# Reading a Nanobody's Grip on a RelE/ParE Family Toxin

## The histidine face of the toxin

Start with a histidine. It sits midway along a helix on the target, a type II toxin-antitoxin system RelE/ParE family toxin from Aequorivita, and binder side chains meet it from several directions. Beside it lie another histidine and a lysine; beyond them, a patch of phenylalanines. What should a nanobody place against such a mixed surface?

Target sequence: MDFNLEFSREADIEFNTIDCFFCAIGVGARFHKDFHLQMMRIQSNPFQFQVRYGDIRIVHLKDFKYSIHYNVVNETITVLRILNQHQSY

Starting nanobody sequence: QVQLQESGGGLVQAGSSLRLACAATGSISSIYVMGWYRQAPGKQRGMVAIIVSSGDADYADSVKGRFTISRDNAKNTVYLQMNSLKPEDTATYYCHAQLGPGARAFRSENQYWGQGTQVTVSS

A model of the two together, with the target as the first chain:
């Protein structure tokens, strides 16, 4: 099943800010690789990660202390936030 | 606007090696991530290896030490060297490309898949 993928305005800004920061300190490619892998896991089966609050599911990056917050509504995956793990307990 | 062509699959004995290739054509200057995924019958498609344009790579745990991904940016071709093949590696292998970077890179119009190449490893 193909899901449409959307980013909220907040998540789009957060991604670009985080990517810019990691690029500036020389690890941007590693960040993007980790983010890509987690996004591909979400797209292959968005329901494999349980709902944590409201209708929101959370996936943690492997090598970076950030989490992807998303929901699934009507075959659309919306990335809502990309937050530092110290912020989203 | 990106077309991916896989080659190099086949039937081999366990312990053998194969090298897969995937050539990208079309609007190729924006390809940021290339990789290989595989799917056996009745299973979900799973990541095998990816490589970003800088050359950084990542692998599924099940293939680390046996498979090596590499990328020739001049030819817009990605390779998967598969050594010490096991029957568990039997699957259809799909080449994947993603235009990028940026959050919009994950929209379906910025992701491309090849037709797949069969790898069968007999004991």
């Amino acid at each position: 099943m193909d899901f449409n993928l959307e980013f909220s305005r907040e998540a789009d800004i957060e991604f670009n800010t985080i990517d810019c920061f990691f690029c500036a300190i020389g690890v941007g490619a590693r960040f993007h690789k980790d983010f890509h892998l987690q996004m591909m896991r979400i797209q292959s089966n968005p329901f494999q990660f349980q709902v944590r609050y409201g209708d929101i599911r959370i996936v943690h990056l492997k090598d970076f202390k950030y989490s992807i917050h998303y929901n699934v509504v009507n075959e659309t995956i919306t990335v809502l936030r990309i937050l530092n793990q110290h912020q989203s307990y | 606007q990106v077309q991916l062509q896989e080659s190099g699959g086949g039937l081999v004995q366990a312990g053998s090696s194969l090298r897969l290739a995937c050539a990208a054509t079309g609007s190729i200057s924006s390809i940021y991530v290339m990789g290989w995924y595989r799917q056996a019958p009745g299973k979900q498609r799973g990541m095998v290896a990816i490589i970003v344009s800088s050359g950084d790579a990542d692998y599924a745990d099940s293939v680390k030490g046996r498979f090596t991904i590499s990328r020739d940016n001049a030819k817009n071709t990605v390779y998967l060297q598969m050594n010490s093949l096991k029957p568990e590696d039997t699957a259809t292998y799909y080449c994947h490309a993603q235009l990028g970077p940026g959050a919009r890179a994950f929209r379906s119009e910025n992701q491309y898949w090849g037709q797949g190449t069969q790898v069968t490893v007999s004991s």

Residues are numbered sequentially along each chain, not by an antibody scheme. The histidine is target H36, its neighbors are H32 and K33, and the greasy patch includes F7, F15 and F35. In the starting design, binder V33, Q98 and F106 all contact H36, while I50 and D58 lie against K33 and L37.

Every structure here is computed, and each mutation's effect is read from how favorably a structure prediction model rates the interface; nothing is measured. Each step is compared with the best design so far.

## The edges of CDR2 and CDR3

Q: The first step makes S54G/L99K. In the binder, S54 in CDR2 only brushes target A29, and L99 in CDR3 has no lasting contact. What happens when one side chain disappears and the other gains a charge?

A: Predicted affinity is essentially unchanged, so the starting design stays. Neither G54 nor K99 makes a steady contact. Y37 gains a hydrogen bond to H36, without visible benefit. Both positions probably sit too far out to matter much.

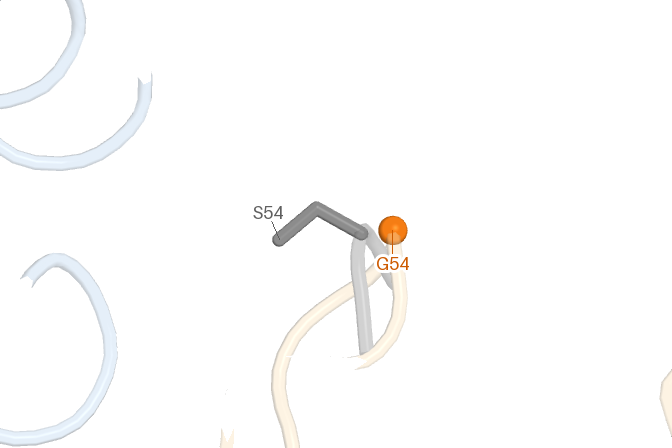
Close-up of S54G, with the old binder laid onto the new pose, old side chain gray and new one orange; no target residue (blue) is close enough to be drawn. Throughout, dashed lines are the polar contacts of just the one model drawn; a bond that most other predictions lack is treated as absent in the text.

Q: Next comes P101I in CDR3. P101 just grazes target H32. Does a larger greasy side chain help?

A: The variant scores level with the best design so far, which is kept. I101 does settle against H32, but M47 lets go of L37, I50 leaves K33, and A57 loses its backbone hydrogen bond to K33. Perhaps the gain and the losses cancel.

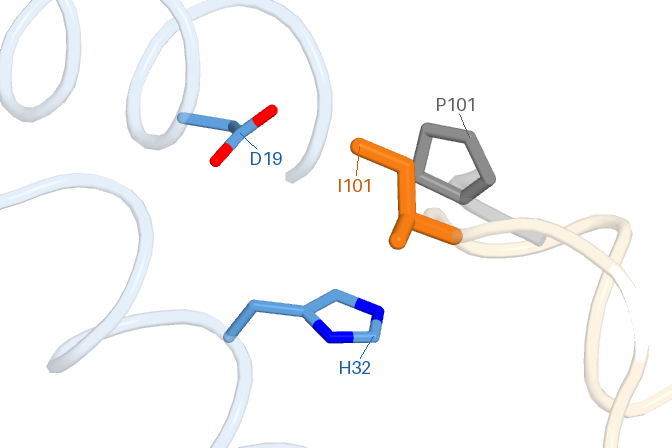
Close-up of P101I, with target residues D19 and H32.

## CDR1 against H32

Q: Y32K changes a CDR1 residue that rests on target H32. Can a flexible, positively charged chain replace an aromatic ring here?

A: Yes: this is a better predicted binder, and K32 is carried forward. K32 still lies against H32, and V52 gains contact with A29, yet M47, H96 and R107 each lose a contact, including R107's salt bridge with E6. The contacts do not explain the gain.

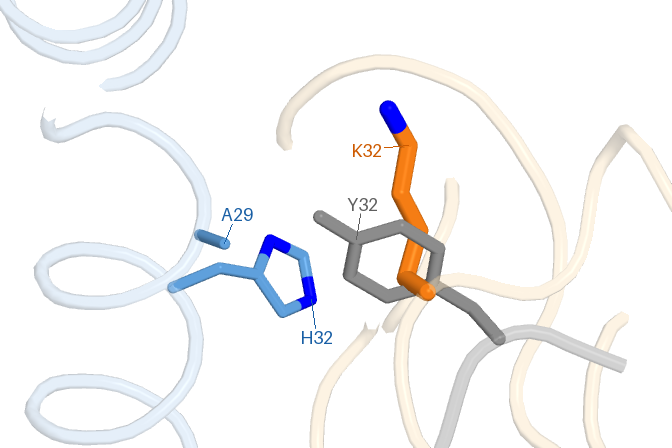
Close-up of Y32K, with target residues A29 and H32.

## CDR3 beside F7 and F15

Q: A103P alters a CDR3 residue nestled among target F7, D12 and F15, with a backbone hydrogen bond to N16. What does proline do there?

A: Predicted binding is far weaker, so A103 stays. P103 keeps the three side-chain neighbors but not the hydrogen bond to N16. K32 also leaves H32, and Q98 loses a hydrogen bond to the same histidine. These lost polar contacts may contribute, though the list cannot say how much.

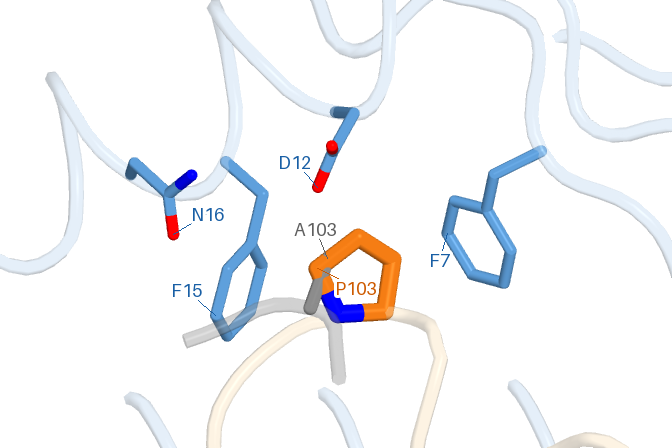
Close-up of A103P, with target residues F7, D12, F15 and N16.

Q: One position earlier, G102D gives a side chain to a glycine that lightly touches target F15 and N16. Is there room for an acid?

A: The mutant scores far below the best design so far, and G102 is retained. D102 touches the same two residues no more firmly. New contacts appear elsewhere, including a salt bridge from D56 to K33, but they do not rescue the prediction. The likeliest cause is the added bulk and charge where glycine has no side chain at all.

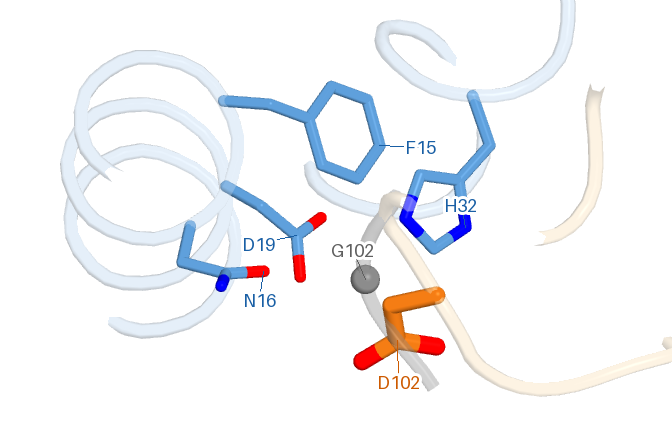
Close-up of G102D, with target residues F15, N16, D19 and H32.

Q: Now P101I/A103P go in together. P101 has no steady contact in the current design, while A103 still has F7, D12, F15 and its backbone bond to N16. How does the pair behave?

A: It is predicted to bind more tightly, and both mutations are carried forward. I101 now lies against F15 and H32; P103 keeps F7, D12 and F15 but again lacks the bond to N16, so that loss is not decisive by itself. The proline alone fares far worse in this same background, so the gain belongs to the combination. Greasy I101 beside aromatic F15 probably helps.

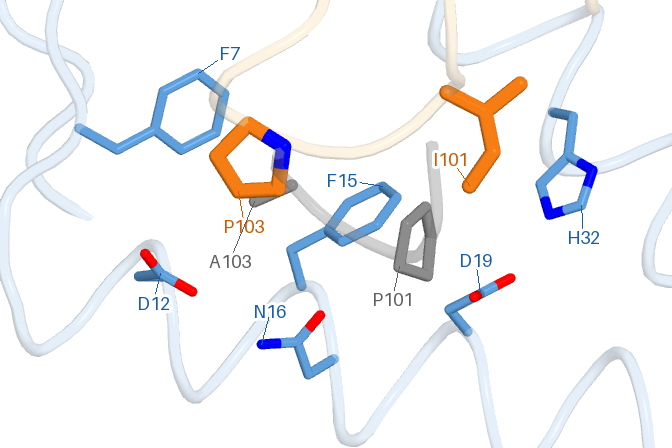
Close-up of P101I/A103P, with target residues F7, D12, F15, N16, D19 and H32.

Q: I101D then tests the new isoleucine, which rests on F15 and H32. Does an acid hold the same place?

A: Predicted affinity falls, and I101 remains. D101 makes no steady contact, and although D58 gains a salt bridge with K33, that does not compensate. A charged side chain is probably a poor substitute for a greasy one beside F15.

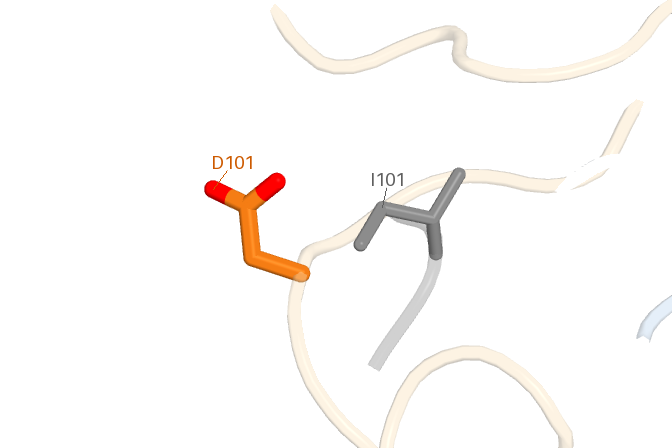
Close-up of I101D, with the old binder laid onto the new pose; no target residue is close enough to be drawn.

Q: V33A/G102D/P103T spans two loops. V33 leans on H36, G102 skims F15, and P103 sits against F7, D12 and F15. What do three small changes add up to?

A: A far poorer predicted binder; none is kept. A33 hardly reaches H36, D102 still only skims F15, and T103 gains a hydrogen bond to D12 while losing its packing there. K33 also loses contacts with I50, A57 and D58. G102D is a plausible contributor, since it is harmful alone in an earlier background, but the shares cannot be separated.

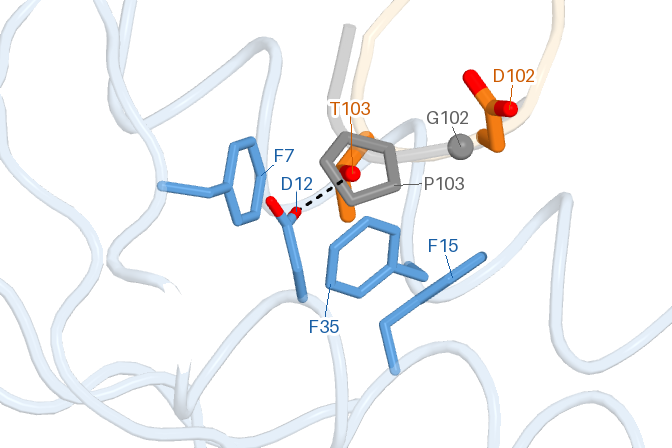
Close-up of G102D/P103T, with target residues F7, D12, F15 and F35.

## CDR2 over K33

Q: A57M/D58P/G102R works mostly in CDR2. A57 makes a backbone hydrogen bond to K33, D58 rests on K33 and L37, and G102 skims F15. Can a new arginine pay for the changes?

A: Not according to the model: predicted binding is far weaker, and the best design so far stands. M57 has no steady contact, while P58 still touches K33 and L37. R102 packs against F15, bonds to N16 and forms a salt bridge with D19, yet the total suffers. Removing the acid at 58, next to positively charged K33, may be part of the cost.

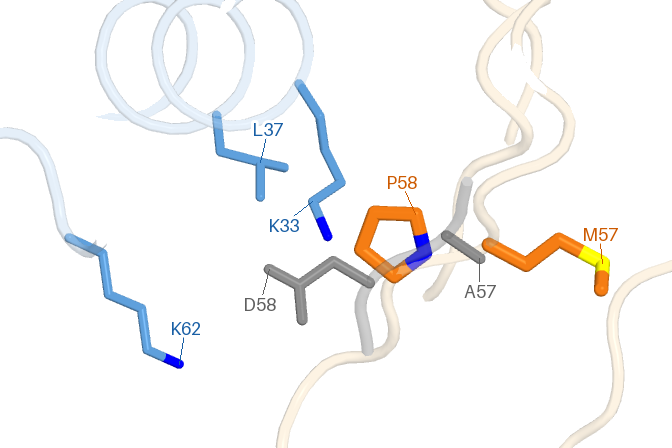
Close-up of A57M/D58P, with target residues K33, L37 and K62.

Q: S54G/Q98L/P103A removes a light touch on A29 at S54, a hydrogen bond and packing on H36 at Q98, and contacts with F7, D12 and F15 at P103. Which loss would you worry about?

A: The set scores far below the best design so far and is dropped. G54 and L98 have no steady contact, and A103 keeps only F7. Leucine's nonpolar side chain cannot replace glutamine's hydrogen bond, a likely factor, but the smaller A103 may matter too.

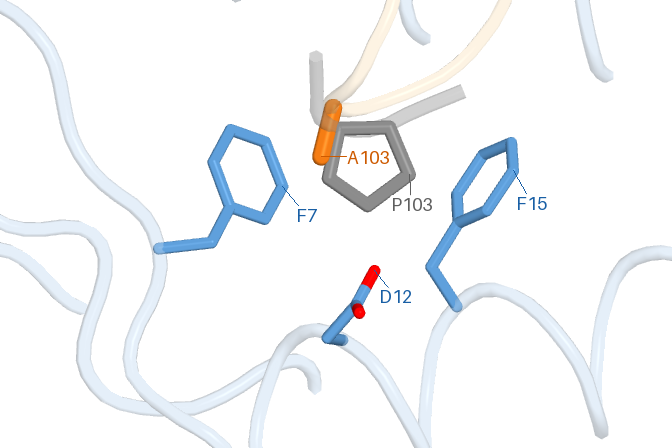
Close-up of P103A, with target residues F7, D12 and F15.

## CDR1 along the helix

Q: K32Y/V33T/A57T returns tyrosine to position 32 and brings in two threonines. K32 currently has no steady contact, V33 packs on H36, and A57 makes its backbone bond to K33. What does the helix make of this?

A: Predicted binding is stronger, and all three mutations are carried forward. The pose shifts. Y32 rests on H32 and H36 and hydrogen-bonds to the backbone of K33; T33 meets M40; T57 touches nothing steadily. I50 reaches M40, G102 makes a backbone hydrogen bond to H36, and P103 adds F35. Tyrosine's ring and hydroxyl probably suit this new pose, but the three mutations are not tested apart.

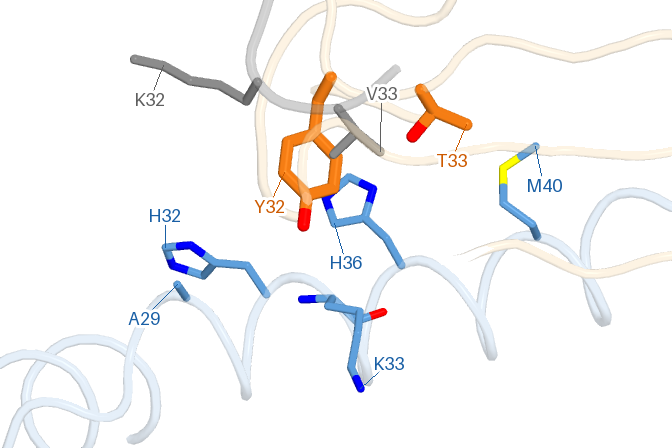
Close-up of K32Y/V33T, with target residues A29, H32, K33, H36 and M40.

## CDR1 and CDR3 working together

Q: T33V/I101P/P103A puts three starting residues back. T33 touches M40, I101 touches H32, and P103 sits among F7, F15 and F35. Does the shifted pose tolerate them?

A: It is predicted to bind far more weakly, so T33, I101 and P103 stay. The pose moves again: V33 returns to H36, P101 scarcely meets H32, and A103 contacts F7, D12 and F15. Y32 loses H36 and its bond to K33's backbone. Less greasy contact from position 101 may play a part.

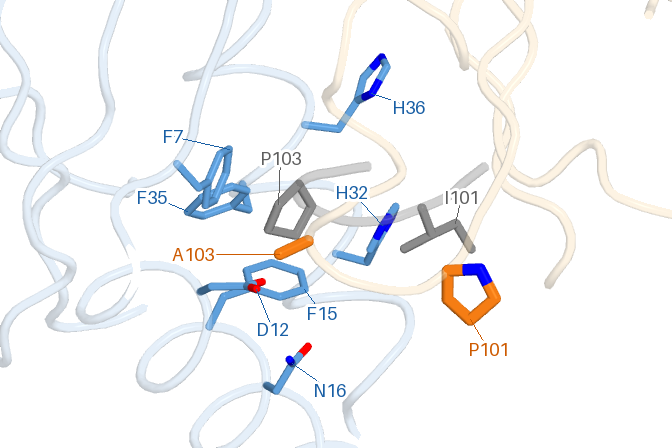
Close-up of I101P/P103A, with target residues F7, D12, F15, N16, H32, F35 and H36.

Q: G100L/I101H/F106I stays within CDR3. G100 grazes H36, I101 rests on H32, and F106 spans L5, F7, H36, M39, M40 and Q43. Can isoleucine fill in for that phenylalanine?

A: Predicted affinity falls sharply, and the mutations are set aside. The model cannot place the three new residues reliably, so there are no new contacts to interpret. Isoleucine is smaller than phenylalanine and has no aromatic ring, a probable but unisolated cause.

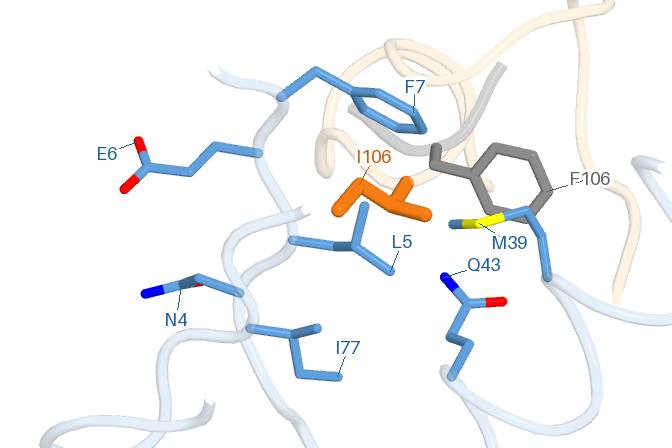
Close-up of F106I, with the variant laid onto the earlier design's pose and target residues N4, L5, E6, F7, M39, Q43 and I77.

Q: Y32Q/S54W/G100T removes the tyrosine that holds H32, H36 and the backbone of K33. S54 lightly touches K33, and G100 lightly touches H36. Could a large tryptophan nearby compensate?

A: It does not: this is a far poorer predicted binder, and the best design so far is unchanged. None of the three new residues makes a steady contact. The pose shifts, and D56 loses its salt bridge with K33. Glutamine has no aromatic ring to lay on the histidines, which probably hurts.

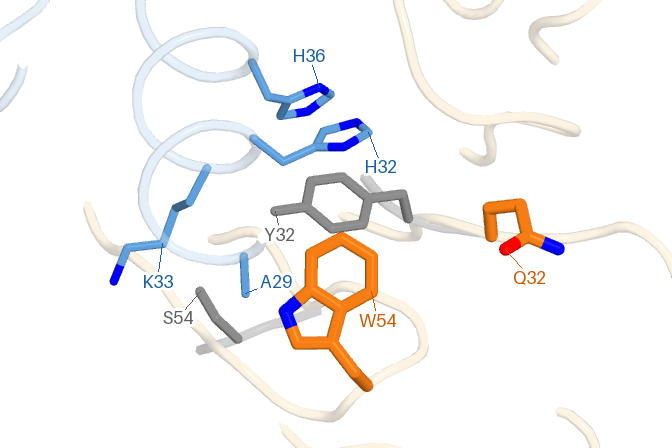
Close-up of Y32Q/S54W, with target residues A29, H32, K33 and H36.

Q: Y32P/P103F/F106E strikes three contact residues: Y32 on H32, H36 and K33's backbone; P103 on F7, F15 and F35; F106 on its broad patch from L5 to Q43. Is another aromatic at 103 enough?

A: The triple mutant scores far below and is rejected. Its new side chains have no trustworthy placement, so their contacts stay unknown. A negative charge at 106, where greasy L5, F7 and M39 gather, is a likely problem, though not the only candidate.

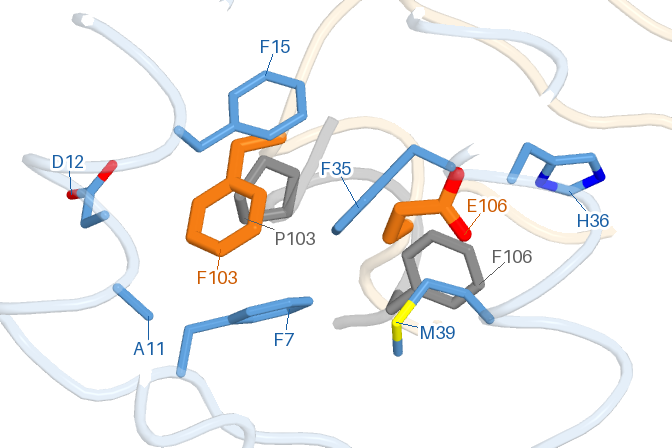
Close-up of P103F/F106E, with target residues F7, A11, D12, F15, F35, H36 and M39.

Q: G100S/G102S/F106I pairs two small polar changes with a familiar one. G100 grazes H36, G102 makes a backbone hydrogen bond to H36, and F106 covers its patch. Is this gentler set tolerated?

A: Predicted binding is again far weaker, and nothing is carried forward. The altered residues cannot be placed with confidence. Losing the ring at 106 is a reasonable suspect, but the serines share the blame until tested alone.

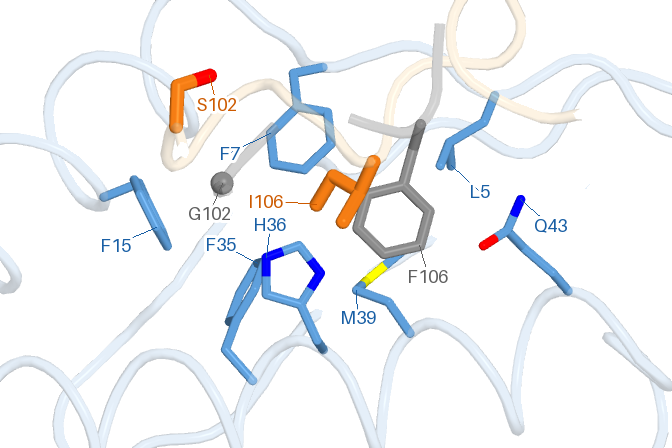
Close-up of G102S/F106I, with target residues L5, F7, F15, F35, H36, M39 and Q43.

## The complex as a whole

The overall best is the design that gained K32Y/V33T/A57T. Against the start, it carries V33T, A57T, P101I and A103P, with tyrosine back at 32, and its predicted binding is far stronger.

Final nanobody sequence: QVQLQESGGGLVQAGSSLRLACAATGSISSIYTMGWYRQAPGKQRGMVAIIVSSGDTDYADSVKGRFTISRDNAKNTVYLQMNSLKPEDTATYYCHAQLGIGPRAFRSENQYWGQGTQVTVSS

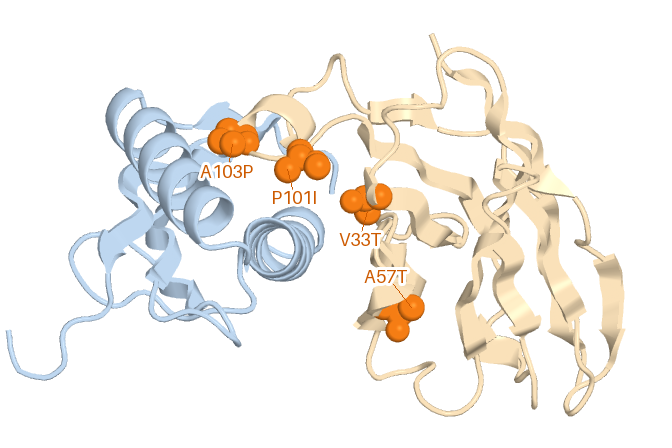
The whole final complex, with the target pale blue, the binder pale orange, and the side chains that differ from the start shown as orange spheres.

## What this target wants from a binder

The predictions favor a greasy, aromatic anchor at binder position 106. F106 covers L5, F7, H36, M39 and M40, and every step that replaces it scores far lower, though always with other mutations present.

Beside it, they favor I101 with P103. The pair helps together, while P103 without I101 hurts in the earlier background. An acid at 101 is unfavorable on its own. At 102, keep glycine: aspartate alone is strongly unfavorable, and arginine or serine appears only in sets that fail badly.

On the helix, Y32 suits the final pose, lying on H32 and H36 and bonding to K33's backbone. Lysine scores better than tyrosine in the original pose, so this preference depends on context. T33 and T57 arrive with Y32, and their separate value is unknown.

Near K33, an acid makes chemical sense: D56 forms a salt bridge there in the final model, as R45 does with D2, although neither binder residue is tested by mutation. Avoid placing charge against the phenylalanines, trimming the ring at 106, or counting on one new salt bridge to repay a disturbed CDR3.